The target is a carboxypeptidase regulatory-like domain-containing protein from Myxococcota.

Target sequence, possibly a single domain: MMTRWMLLILLAACGATPSPTTTPTPTPIPTQPGYLSADGTRVNAERVYVGDCAPAGSRGGCHEITLRPDGTYRNFLYDAAITGTYTIAGTTVTLTGDDPAMSEQLTLSPDGEKLGTLTLKHTAPE

Starting nanobody binder, numbered sequentially along the chain: DVQLQESGGGLVQAGGSLRLSCAASGSISSMLLVGWWRQAPGKEREFVARILGRRGRALADSVKGRFTISIDSAENTLALQMNRLKPEDTAVYYCFAHRSDDYWGQGTQVTVSS

Structure prediction before any mutation:
């Protein structure tokens, strides 16, 4: 009496191709110009932008806009000042007056050297 | 874009009066600052008078008590009333307005003869 048995075929059907494991690459933090705060909304030190000046020997000063690192501004128009808070978004500076009717927007040049028509006051190098 | 046009200049004898007007293509009452500057021959442009917001008026010391600045909202004009004029007031008078941008008029000549 003959025993019948067996066909062999082993197929290892492990479809375990390892998926490539990628460690997430940290997203680069956008770089702000060196004169701005880390979040880019303020200046990191006081900046004074100067425009037209009263002639020598007359009363009054120049048109000056001061931006402060605490988020306050002063827009000095000869012998009067508008004060309030500001924020920077890209090239737009929004000046929000203590009186909201005095609010305005100005364009900041990409290098920070101009604010509207006013030019940054520099300290002479030593 | 705001356009400014001055009128009311001319020749006047010392002690006389003139009223300058400045018409604007946009609302004058919407400006942060409106005012008058002047430039005499061979001199730099100098401040005369301004209105800041709705009520912050200032005048140069040389014109205080003689000049009055006002806004006529109905006419949408800025005015400069000039009384007791002196030869030293001879200049081109410029209308100025500011909100975000600066706007200048073309100027009107005022000549005060002695």

However plausible they look, the structures and binding effects below are computed predictions, not measurements.

## Trial 1: Asp102→Gln

How is Asp102→Gln, in the binder's CDR3 loop, predicted to alter the interaction? It leaves it about the same. Aspartate sits near the like-charged target Asp52, whereas neutral glutamine rests against that residue and hydrogen-bonds to target Tyr78. However, the binder shifts, and its Leu32 and His98 lose contacts with target Glu104, perhaps cancelling the benefit. The starting sequence remains the working design.

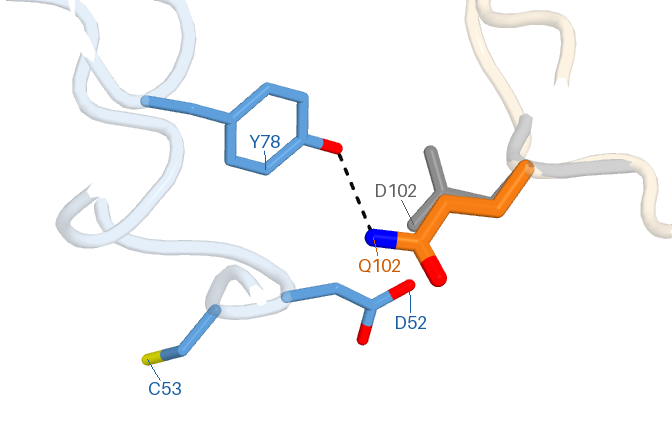
Asp102→Gln near target Asp52 and Tyr78, with the old binder laid onto the new pose, the old side chain gray, the new one orange and target residues blue. Only one of the repeated predictions is pictured each time, with dashes for its possible hydrogen bonds; the text goes by what most predictions agree on, which may be fewer bonds.

## Trial 2: Leu32→Gln and Arg50→Asn

Would Leu32→Gln in CDR1 and Arg50→Asn in CDR2 make the nanobody bind any differently? Yes, it is predicted to bind more weakly. Binder Leu32 lies against target Met102 and Glu104, and binder Arg50 forms a salt bridge with target Asp79. The variant cannot be placed reliably, so its contacts are unknown. Losing the nonpolar side chain, the charge or both could be responsible. Neither mutation is kept.

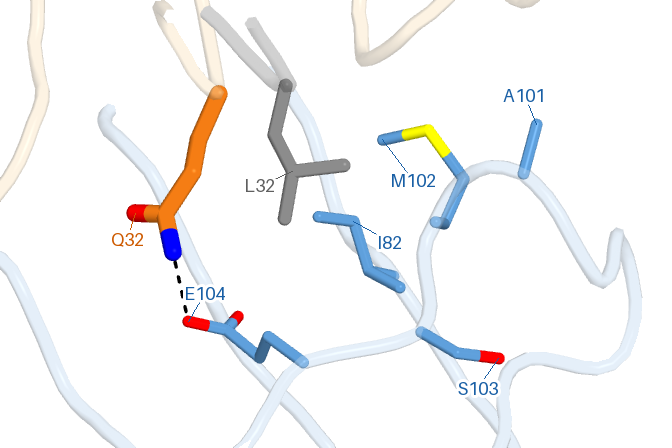
Leu32→Gln beside target Ile82, Met102 and Glu104.

## Trial 3: Ala58→Val and Ser100→Ala

Do Ala58→Val in CDR2 and Ser100→Ala in CDR3 weaken binding? No, modelled binding looks unaffected. Valine loses Ala58's faint contact with target Asp79. Binder Ala100 keeps the main-chain hydrogen bond to target Glu104 but lacks serine's bond to the backbone of target Gln105. Binder Arg50 also trades its salt bridge for contact with target Ala80. The lost links seem dispensable here, and the working design stays as it is.

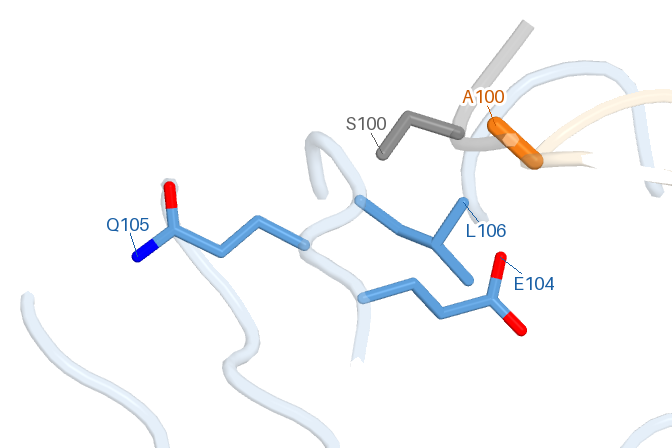
Ser100→Ala beside target Glu104, Gln105 and Leu106.

## Trial 4: Arg50→Asp

Does the CDR2 variant Arg50→Asp bind more tightly than the working design? No, it is predicted to bind about as tightly. The salt bridge to target Asp79 gives way to neighboring negative charges, which should repel. The binder shifts, though, bringing its Arg45 against target Pro55 and its Asp102 into a hydrogen bond with target Tyr78, which may compensate. The mutation is not carried forward.

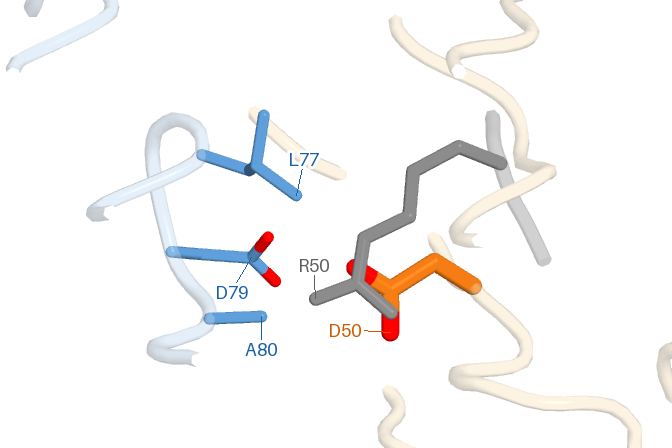
Arg50→Asp with target Leu77, Asp79 and Ala80.

## Trial 5: Leu32→Phe and Arg99→Leu

Is binding preserved with Leu32→Phe in CDR1 and Arg99→Leu in CDR3? No, predicted binding is reduced. Phenylalanine may be too bulky where Leu32 meets target Met102 and Glu104, and a leucine side chain cannot reproduce Arg99's hydrogen bonds to the backbone of target Ala101 and Ser103. With no dependable model of the new complex, neither explanation can be singled out. Both mutations are dropped.

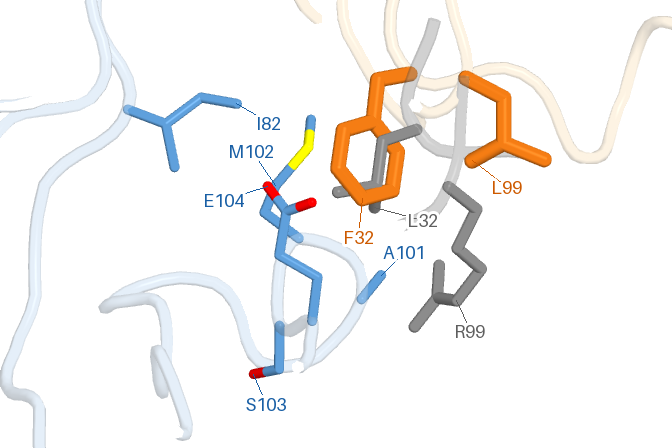
Leu32→Phe and Arg99→Leu near target Ile82 and Ala101 through Glu104.

## Trial 6: Arg99→Tyr

How does the CDR3 variant Arg99→Tyr bind compared with the working design? It is expected to bind much the same. Tyrosine gives up the hydrogen bonds to the backbone of target Ala101 and Ser103 and leans on target Glu104. Arginine therefore seems replaceable, which casts suspicion on Leu32→Phe in trial 5, although leucine need not behave like tyrosine. The working design is unchanged.

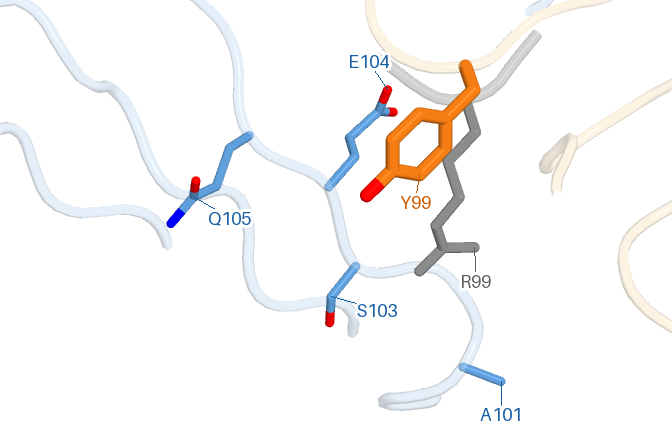
Arg99→Tyr beside target Ala101, Ser103 and Glu104.

## Trial 7: Ser100→Lys

What does Ser100→Lys in CDR3 do to the interaction? The computed interaction is enhanced. Serine's hydrogen bonds disappear, and lysine only grazes target Glu104, Gln105 and Leu106, so its own contacts do not explain the gain. The benefit may come from a shift of the binder, which sets its Asp102 against target His63 and its Trp104 against target Tyr78. Lys100 joins the working design.

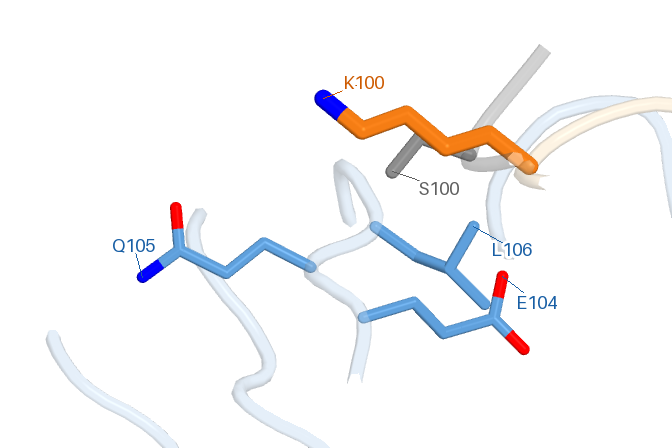
Ser100→Lys alongside target Glu104, Gln105 and Leu106.

## Trial 8: Leu33→Met and Gly56→Pro

Would Leu33→Met in CDR1 and Gly56→Pro in CDR2 change how the nanobody binds? Yes, it is predicted to bind more strongly. Methionine rests on target Leu77 as leucine does, and neither residue at binder position 56 makes lasting contact. Elsewhere, binder Arg54 gains a salt bridge to target Asp99, binder Arg55 hydrogen-bonds to the backbone of target Ala81, and binder Trp37 meets target Asp79. Proline may stiffen CDR2 in a useful shape, but the two mutations' effects cannot be separated. Both enter the working design.

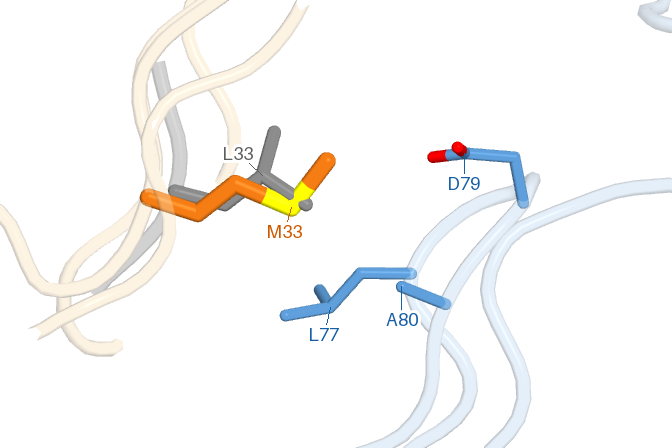
Leu33→Met near target Leu77, Asp79 and Ala80.

## Trial 9: Arg55→Lys

Does Arg55→Lys in CDR2 weaken binding? Yes, in the prediction it does. Lysine keeps the positive charge but only brushes target Ala81, without arginine's hydrogen bond to its backbone. Binder Trp37 also parts from target Asp79. This suggests that arginine's reach and hydrogen-bonding geometry matter beyond its charge. Arg55 stays.

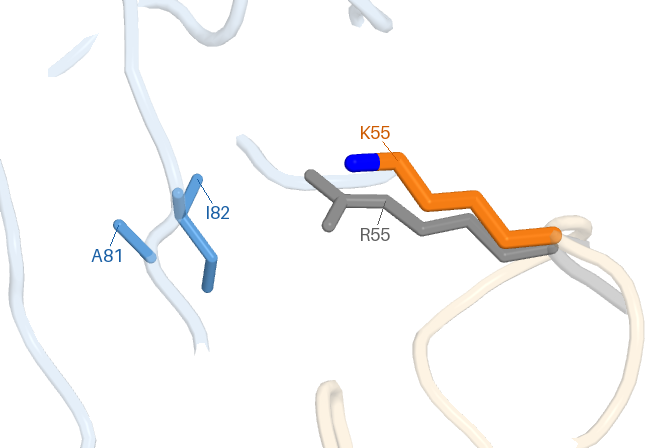
Arg55→Lys beside target Ala81 and Ile82.

## Trial 10: Leu32→Tyr and Gly53→Ser

Does a variant with Leu32→Tyr in CDR1 and Gly53→Ser in CDR2 bind more tightly than the working design? No, it is predicted to bind far less tightly. Tyrosine stays against target Met102 but exchanges contact with target Glu104 for a hydrogen bond to the backbone of target Ser103. Serine, like glycine, scarcely reaches Met102. Binder Arg45 and Arg55 lose their bonds to the target backbone, so one or both larger side chains may unsettle the wider interface. Neither is kept.

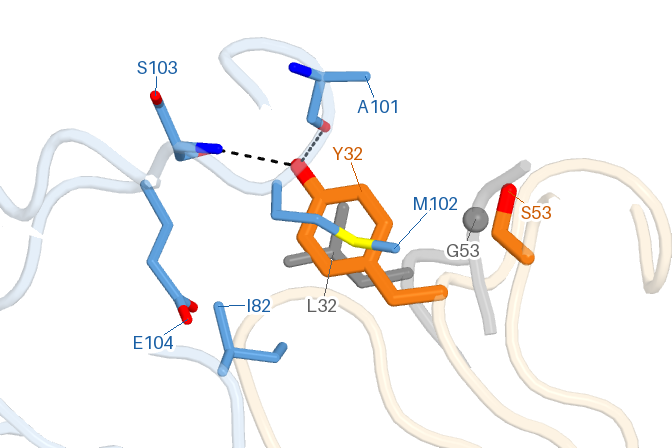
Leu32→Tyr and Gly53→Ser with target Ile82, Met102, Ser103 and Glu104.

## Trial 11: Gly53→Lys

Is binding preserved in the CDR2 variant Gly53→Lys? No, computed binding is reduced. Lysine makes fuller contact with target Met102 than glycine does, and binder Arg54 reaches target Ala101, but binder Trp104 loses a hydrogen bond to the backbone of target Ala54. The loop may need glycine's small size or flexibility more than the added contact. Gly53 is retained.

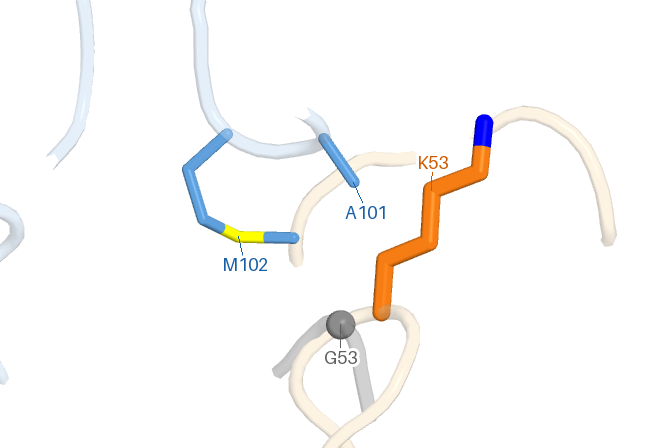
Gly53→Lys next to target Ala101 and Met102.

## Trial 12: Arg54→Asn

How does the CDR2 variant Arg54→Asn compare with the working design? It is expected to bind more weakly. Short, neutral asparagine cannot maintain arginine's salt bridge with target Asp99 and finds no stable partner. Binder Trp104 again loses its bond to target Ala54. The charge pair probably contributes to the interface, and Arg54 remains.

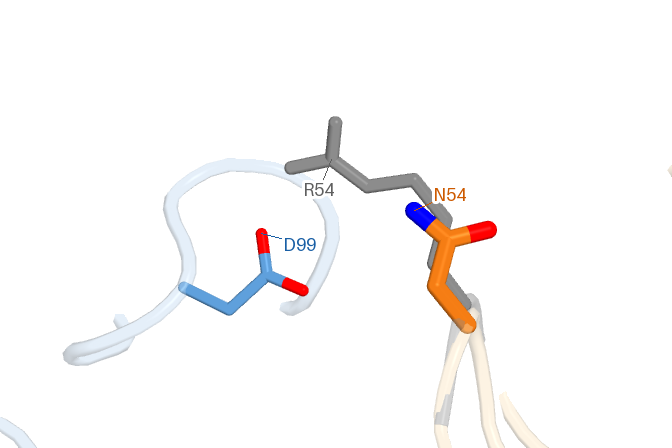
Arg54→Asn with target Asp99.

## Trial 13: Leu32→Tyr and Arg54→Glu

How do Leu32→Tyr in CDR1 and Arg54→Glu in CDR2 alter the interaction? The predicted interaction is greatly diminished. Tyrosine keeps leucine's contacts with target Met102 and Glu104, adding target Ile82 and a hydrogen bond to the backbone of target Ser103. Glutamate forfeits the salt bridge with target Asp99 and may be repelled by it. Charge reversal is a plausible cause, but Tyr32 also features in the large loss of trial 10. Both mutations are discarded.

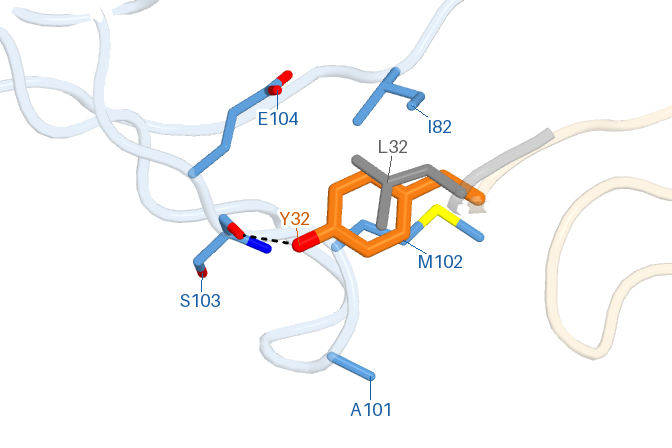
Leu32→Tyr among target Ile82, Met102, Ser103 and Glu104.

## Trial 14: Arg55→His

Would Arg55→His in CDR2 leave the nanobody binding any differently? Yes, far more weakly, according to the prediction. Histidine only skims target Ala81, losing the hydrogen bond to its backbone, and binder Arg45 loses its bond to the backbone of target Ala54. Being shorter and mostly uncharged may make histidine an even poorer substitute than lysine. The working design keeps Arg55.

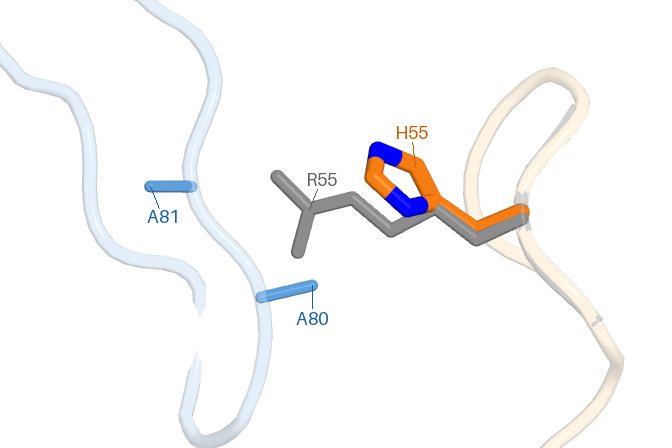
Arg55→His near target Ala80 and Ala81, with the old binder laid onto the new pose.

## Trial 15: Arg55→Leu and His98→Ile

Do Arg55→Leu in CDR2 and His98→Ile in CDR3 weaken binding? Yes, predicted binding falls sharply. Leucine's side chain cannot hydrogen-bond to target Ala81, and branched isoleucine replaces a flat ring that lies on target Leu77. No trustworthy arrangement of the complex emerges. The loss fits the other Arg55 replacements, though isoleucine's share is unknown. Neither mutation is adopted.

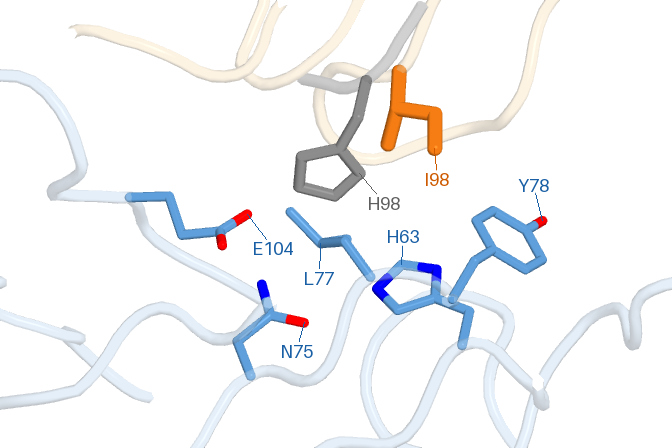
His98→Ile amid target His63, Asn75, Leu77 and Glu104.

## Trial 16: Arg50→Asn and Phe96→Trp

Does a variant with Arg50→Asn in CDR2 and Phe96→Trp in CDR3 bind more tightly? No, modelled binding is much weaker. In the working design, Arg50 touches target Ala80 and pairs with target Asp79, while Phe96 sits against target Tyr78. The variant's placement is too uncertain to show what replaces these contacts. Tryptophan may crowd Tyr78, or Arg50 may matter more now than in trial 4. Both mutations are set aside.

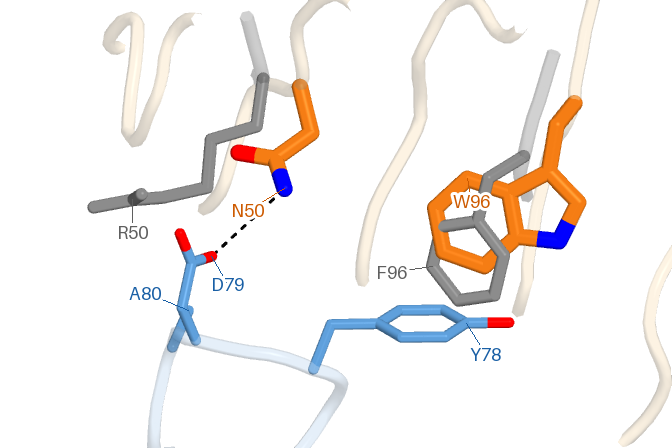
Arg50→Asn and Phe96→Trp beside target Tyr78, Asp79 and Ala80.

## Trial 17: His98→Tyr

Is binding preserved in the CDR3 variant His98→Tyr? It is predicted to be preserved and greatly improved. Tyrosine keeps histidine's contact with target Leu77, also presses against target His63 and Glu104, and hydrogen-bonds to target Asn75 and Glu104. The larger ring appears to fill this partly polar site while bringing a hydroxyl within reach of bonding partners. Tyr98 joins the working design.

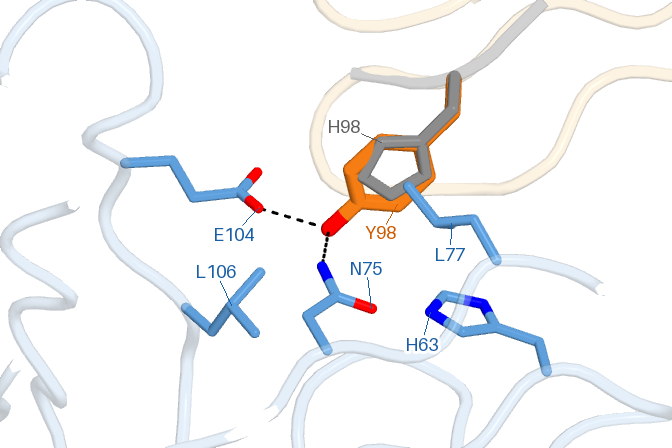
His98→Tyr amid target His63, Asn75, Leu77 and Glu104.

## Trial 18: Leu52→Phe

How does the CDR2 variant Leu52→Phe bind relative to the working design? It is computed to bind more weakly. Leucine meets target Ile82, and phenylalanine spreads onto target Ala80, Ala81 and Met102 as well. Meanwhile, packing is lost between binder Trp37 and target Tyr78, and between binder Arg50 and target Asp79. The extra bulk may disturb the neighboring fit, and Leu52 stays.

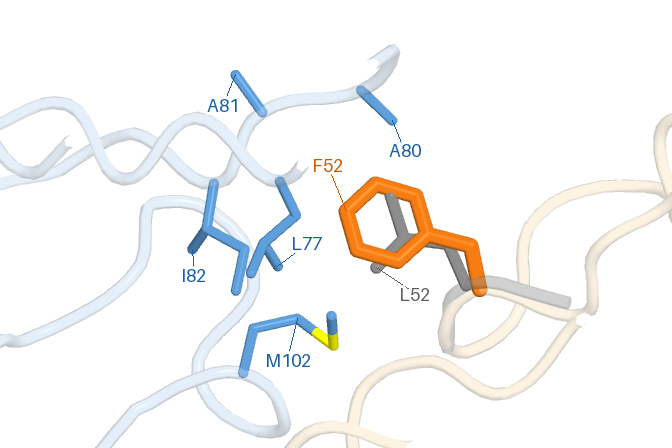
Leu52→Phe near target Ala80, Ala81, Ile82 and Met102.

## What the target wants

The best design overall comes from trial 17. It carries Leu33→Met, Gly56→Pro, His98→Tyr and Ser100→Lys, and is predicted to bind far better than the starting nanobody.

Final sequence: DVQLQESGGGLVQAGGSLRLSCAASGSISSMLMVGWWRQAPGKEREFVARILGRRPRALADSVKGRFTISIDSAENTLALQMNRLKPEDTAVYYCFAYRKDDYWGQGTQVTVSS

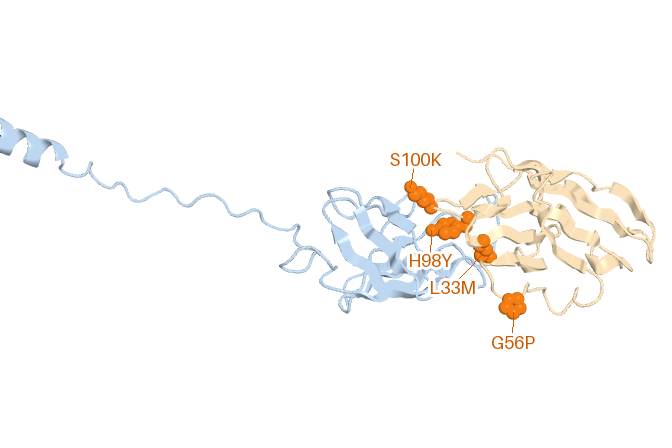
The whole final complex, with the target pale blue, the binder pale orange and side chains that differ from the start as orange spheres.

The predictions favor tyrosine at binder position 98, combining aromatic packing with hydrogen bonds to target Asn75 and Glu104. In CDR2 they favor arginine at 55, for the backbone of target Ala81, and at 54, although its salt bridge to target Asp99 is not evident in the final model. Binder Lys100 is preferred, as is the pair Met33 and Pro56, possibly for how they position other residues.

Nonpolar and aromatic side chains carry much of the remaining modelled interface. Binder Leu32, Met33 and Leu52 cover target Leu77, Ile82 and Met102, while binder Trp37, Phe96 and Trp104 gather around target Tyr78. Polar support comes from binder Arg45 along the target backbone, binder Arg50 at target Asp79, and binder Asp102 at target His63 and Tyr78.

The predictions argue against replacing binder Arg54 or Arg55, or adding bulk at 52 or 53. They also suggest keeping Leu32, though it is only ever changed alongside another residue. Above all, they favor new contacts that leave the surrounding interface intact.